# Side-chain changes in a minibinder against a bacterial DUF2442 protein

The site on this bacterial DUF2442 domain-containing protein poses a problem of mixed chemistry. Aromatic and aliphatic side chains lie among charged and amide groups, spread over strands, loops and helices. A binder has to cover the nonpolar surface while leaving the polar groups a partner or access to water.

Target sequence: MNPRVKDVKPNQDYTITLTFDNNEVKIFDMKPYLNKGIFEELNDINLFNTVKPFLGSIQWKNGQDLCPDTLYLDSKSLTKVSS

Starting 94-residue minibinder: PSKLPLRIFRKRFLKEFKKRFDRLVEKNPDVSPKEAKRIKKDLIRIVNEYLDENGNPDEPPTEEQLRQLHDLLHQYAGPFFGPQAQFFPSHLVQ

All structures and binding outcomes below were predicted computationally, and none was measured. Each round mutated the best design so far, called the parent, and was compared with it. The starting binder met the target through helix 3 and the C-terminal loop that follows it.

## Round 1: H70R and Q84L

Binder H70, in helix 3, lay against target L55 and hydrogen-bonded to target D65, while loop residue Q84 bonded to the target backbone at K36 and I38. The double mutant ranked far lower than the parent. It could not be placed reliably on the target. Leucine cannot form side-chain hydrogen bonds and arginine is longer than histidine, so either mutation may have disrupted a polar contact.

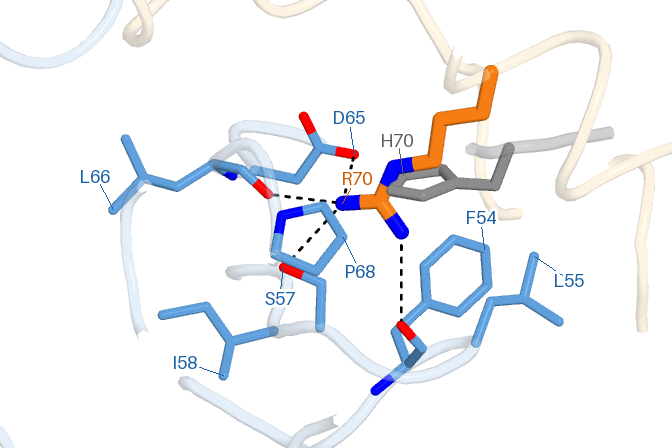
H70R with target L55, D65 and P68; close-ups show the old side chain in gray, the new one in orange and target residues in blue. Each close-up shows one of several predicted models, with close polar atoms joined by dashes; the text goes by what most predictions agree on, which may be fewer bonds.

## Round 2: R67M and S90A

In helix 3, binder R67 rested on target L55; in the loop, S90 touched target F54 and hydrogen-bonded to Q59. Predicted binding was essentially unchanged, and the parent was kept. M67 contacted target L55 and R4, and A90 still met F54, but neither position 90 nor binder Q94 now bonded to Q59. Those bonds may have been worth little, or the methionine may have offset their loss.

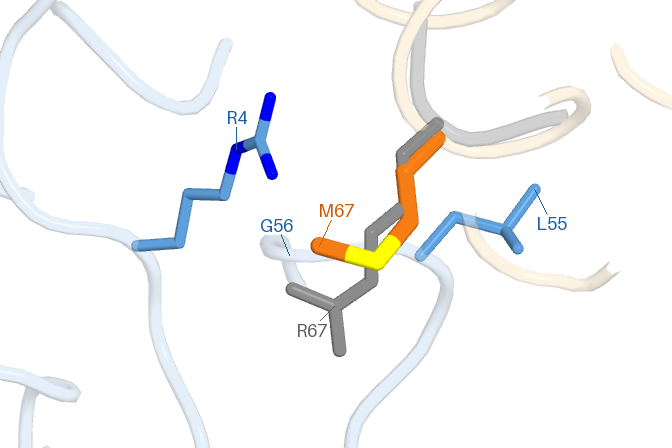
R67M beside target R4, L55 and G56.

## Round 3: H70S and Q84V

Serine replaced the binder histidine that contacted target L55 and D65, and valine replaced the glutamine bonded to the backbone of target K36 and I38. This variant ranked lower. Its binding geometry was uncertain, but serine is probably too short to stand in for the ring, and valine has no polar group to offer the backbone.

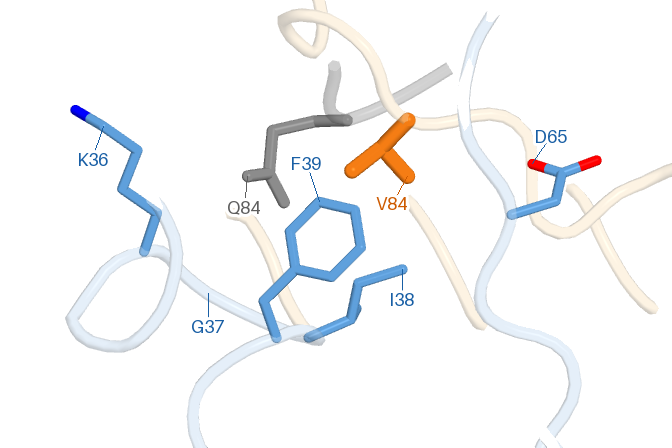
Q84V with target K36, G37, I38 and F39.

## Round 4: L66F and Q86W

Binder L66, in helix 3, touched target L55. Loop residue Q86 lay against target I38 and D65 and hydrogen-bonded to the D65 backbone. With aromatic residues at both positions, the design ranked about level with the parent and was not adopted. F66 kept the L55 contact, while W86 met target I38 and G63 without the hydrogen bond. Added nonpolar surface may have balanced the missing bond.

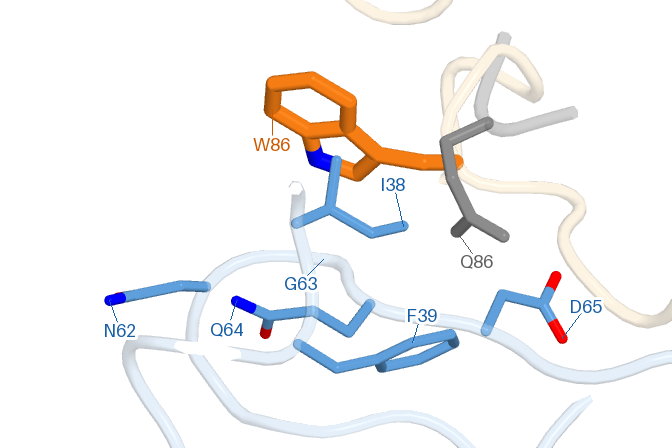
Q86W with target I38, G63 and D65.

## Round 5: R67N

Binder R67, which lay against target L55, was changed on its own to asparagine. Predicted binding became much weaker, and no dependable model of the complex emerged. Given that methionine had been tolerated, the useful part of arginine was probably its long aliphatic stem. Asparagine is short, polar and less suited to a helix.

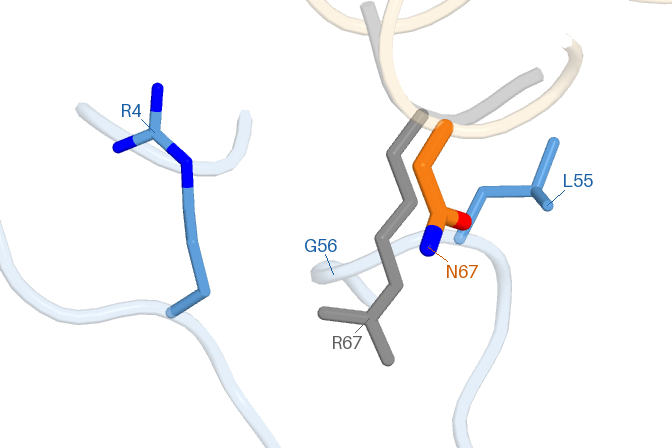
R67N near target R4, L55 and G56.

## Round 6: E63L and Q84R

Binder E63, in helix 3, only grazed target L55, whereas Q84 bonded to the target backbone at K36 and I38. The pair of mutations ranked far below the parent, with no reliable placement from which to read contacts. Every variant lacking Q84 had now fared poorly, suggesting that its neutral amide suited this target loop, although each carried a second mutation.

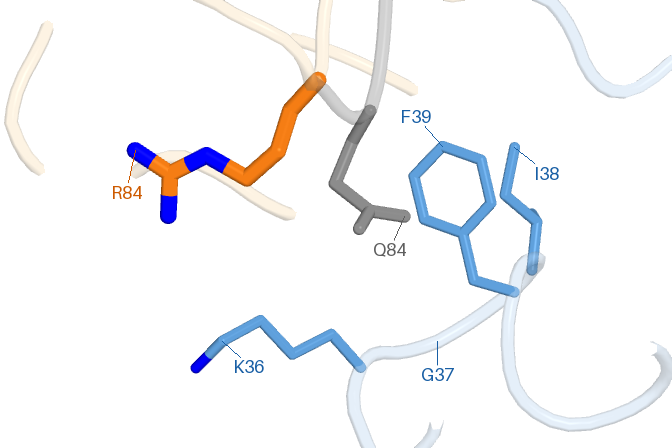
Q84R alongside target K36, G37, I38 and F39.

## Round 7: D71A

Binder D71, in helix 3, formed a salt bridge with target R4. The alanine mutant ranked higher and became the parent. A71 made only glancing contact with target R4 and P68, so the contacts did not explain the gain. Alanine's preference for helices may have helped, and a salt bridge can return little once the cost of desolvating its charges is paid.

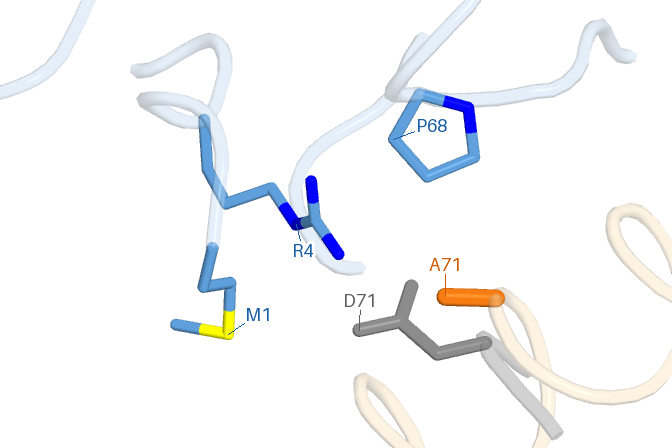
D71A with target M1, R4 and P68.

## Round 8: A85F

Phenylalanine replaced binder A85, a loop residue with no persistent target contact. The ranking hardly moved, and the parent stayed. F85 merely brushed target D65, and binder P83 lost its contact with target F39. The added ring apparently found little surface to cover.

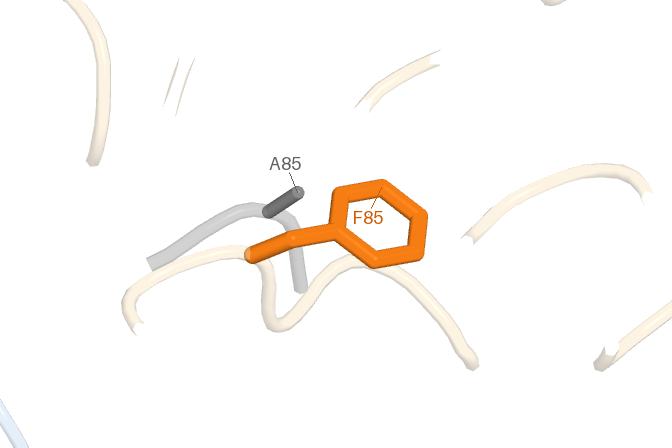
A85F, with no target residue near enough to be drawn.

## Round 9: Q86E and F88D

Two binder loop residues became acidic: Q86, which contacted target I38 and D65, and F88, which covered target F54 and L55. Much weaker binding was predicted. E86 retained only I38, losing the bond to the D65 backbone, and D88 retained only F54. Binder S90 also lost its bond to target Q59, and binder V93 its contact with F54. Charge on a nonpolar patch, repulsion from target D65, or both could have been responsible.

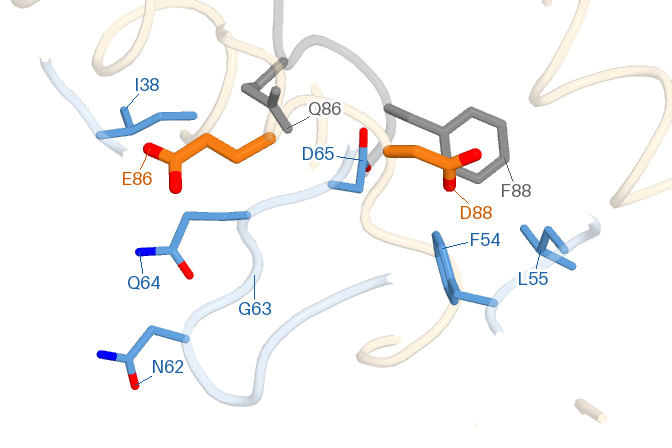
Q86E and F88D with target I38, F54, L55 and D65.

## Round 10: H70D and V93Y

Binder H70 contacted target L55 and D65, and V93, near the binder's C terminus, sat against target F54. Mutating both gave a far lower rank and no trustworthy bound structure. An aspartate facing target D65 would be expected to repel it, although the bulk of tyrosine may also have contributed.

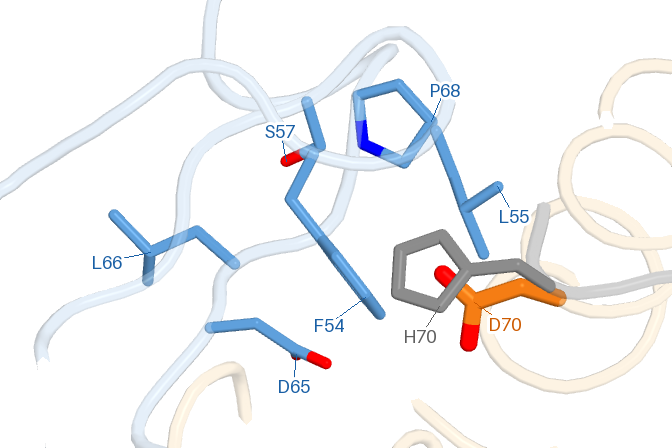
H70D, with the variant superimposed on the parent's pose, near target L55, D65 and P68.

## Round 11: R67K and F88P

Binder R67 and F88 both touched target L55, and F88 also met F54. The variant's predicted binding was weaker. K67 preserved the L55 contact, but P88 only skimmed target F54 and Q59, and binder S90 lost its hold on both. New contacts from binder R20 to the target N62 backbone and from binder H70 to F54 did not compensate. Loss of the aromatic ring, together with proline's restricted backbone, seemed the likelier cause, though it was not isolated.

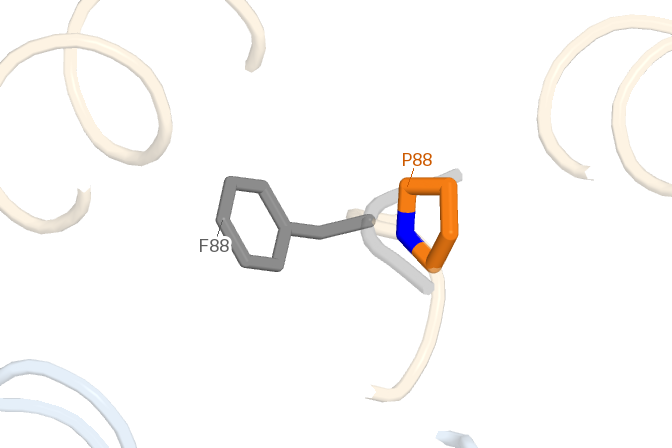
F88P, with the parent binder superimposed on the new pose and no target residue near enough to be drawn.

## Round 12: A71D and G78Y

In helix 3, binder A71 lightly touched target R4 and P68, and G78 had no consistent contact. Restoring the aspartate while adding tyrosine strengthened predicted binding, and both mutations were carried forward.

The salt bridge to target R4 returned, and Y78 settled against target C67. Binder H70 and H74 both gained contact with target P68, and H74 bonded to the backbone of target L66. Binder P83 lost its contact with target F39, and binder S90 its bond to Q59. Because aspartate had ranked below alanine in round 7, tyrosine was the more plausible source of the gain, perhaps by adding surface and replacing a flexible helical glycine. It was not tested alone.

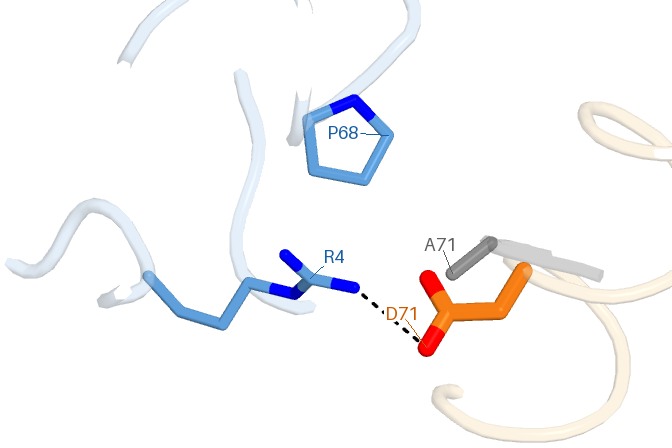
A71D beside target R4 and P68.

## Round 13: R67M and S90A

The mutations of round 2 were applied to the new parent, in which binder R67 still met target L55 but S90 only grazed target F54 and Q59. Predicted binding stayed about the same, so neither was retained. M67 and A90 reproduced the old contacts, consistent with methionine substituting for the arginine stem and with a minor role for the serine hydroxyl.

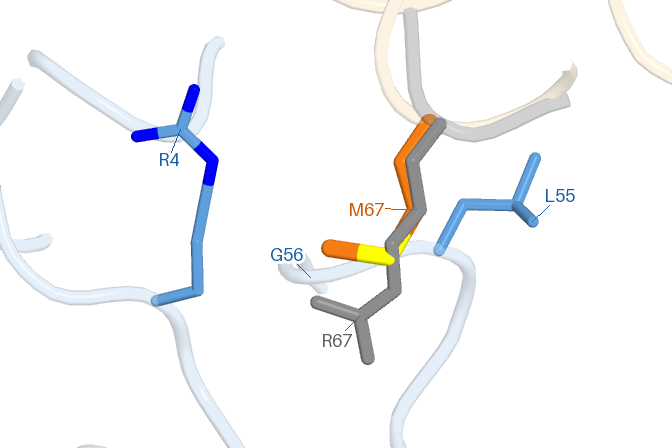
R67M with target R4, L55 and G56.

## Round 14: F80Y and S90A

Binder F80, in helix 3, had no sustained target contact, and S90 lay at the fringe of target F54 and Q59. This combination ranked higher and became the parent. Y80 still made no regular contact and A90 remained marginal, leaving the gain unexplained by the interface. An effect on the binder's own conformation was possible, but could not be assigned to either mutation.

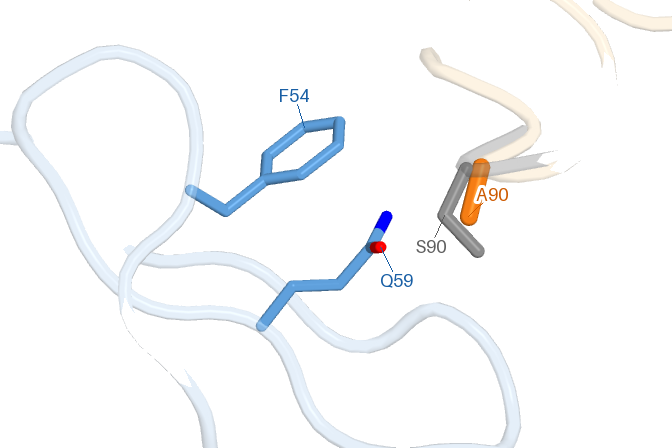
S90A near target F54 and Q59.

## Round 15: E49D and A85F

Binder E49, in helix 2, made no stable target contact, while A85 in this parent shared a backbone-to-backbone hydrogen bond with target D65. The double mutant ranked lower. F85 kept that bond and also pressed against D65, and binder A90 gained contact with target F54. A ring beside a carboxylate may have been unfavorable, or aspartate may have destabilized helix 2.

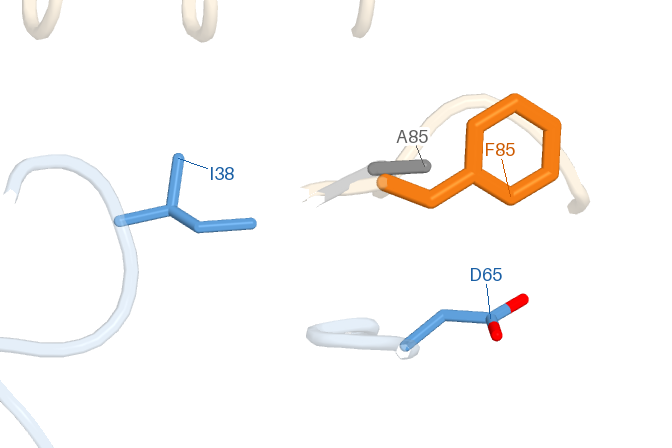
A85F with target I38 and D65.

## Round 16: R67M and A85F

Binder R67 lay on target L55, and A85 bonded through its backbone to target D65. Replacing both made predicted binding far weaker. Yet both contacts survived, M67 reached target R4, F85 leaned on D65, and binder A90 met target F54. These contacts did not account for the drop. Each mutation had been tolerated in earlier parents, suggesting that their effects depended on the surrounding sequence or on each other.

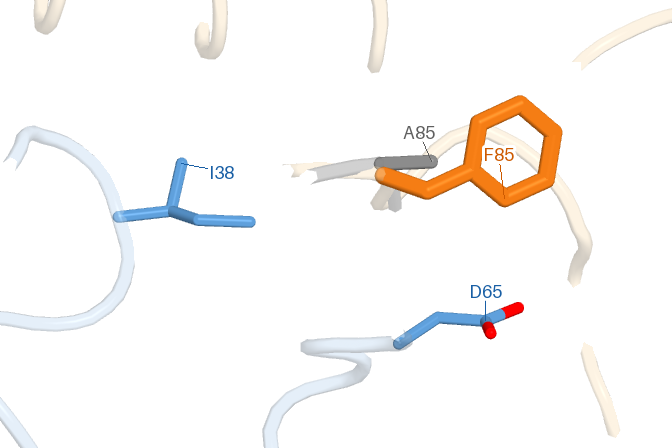
A85F beside target I38 and D65.

## The final design and what the target favors

The best design came from round 14 and ranked far higher than the start, with a confidently predicted interface. It carried G78Y, F80Y and S90A, the earlier D71A having been reversed.

Final sequence: PSKLPLRIFRKRFLKEFKKRFDRLVEKNPDVSPKEAKRIKKDLIRIVNEYLDENGNPDEPPTEEQLRQLHDLLHQYAYPYFGPQAQFFPAHLVQ

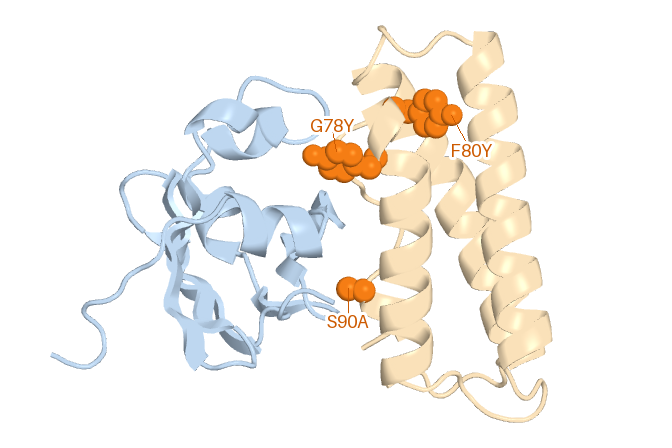
The final complex, with the target in pale blue, the binder in pale orange and side chains that differ from the start as orange spheres.

Along binder helix 3, the predictions favored histidine at 70, which joined the unmutated H74 in bonding to target D65, and tyrosine at 78 against target C67. Target L55 was suited by a long side chain with nonpolar character at binder position 67 and by leucine or phenylalanine at 66. The salt bridge from binder D71 was dispensable where tested alone.

In the binder loop, the models favored glutamine at 84 for the backbone of target I38, a small residue at 85 beside target D65, and an uncharged residue at 86. An aromatic ring at 88 covered target F54 and L55, supported by binder V93. Binder Y80 and A90 were favored together, without a clear interface role.

The predictions argued against asparagine at binder position 67. Less directly, since the evidence came from paired mutations, they also disfavored replacing H70 or Q84, placing acids at 70, 86 or 88, introducing proline at 88, and adding phenylalanine at 85 to the final design.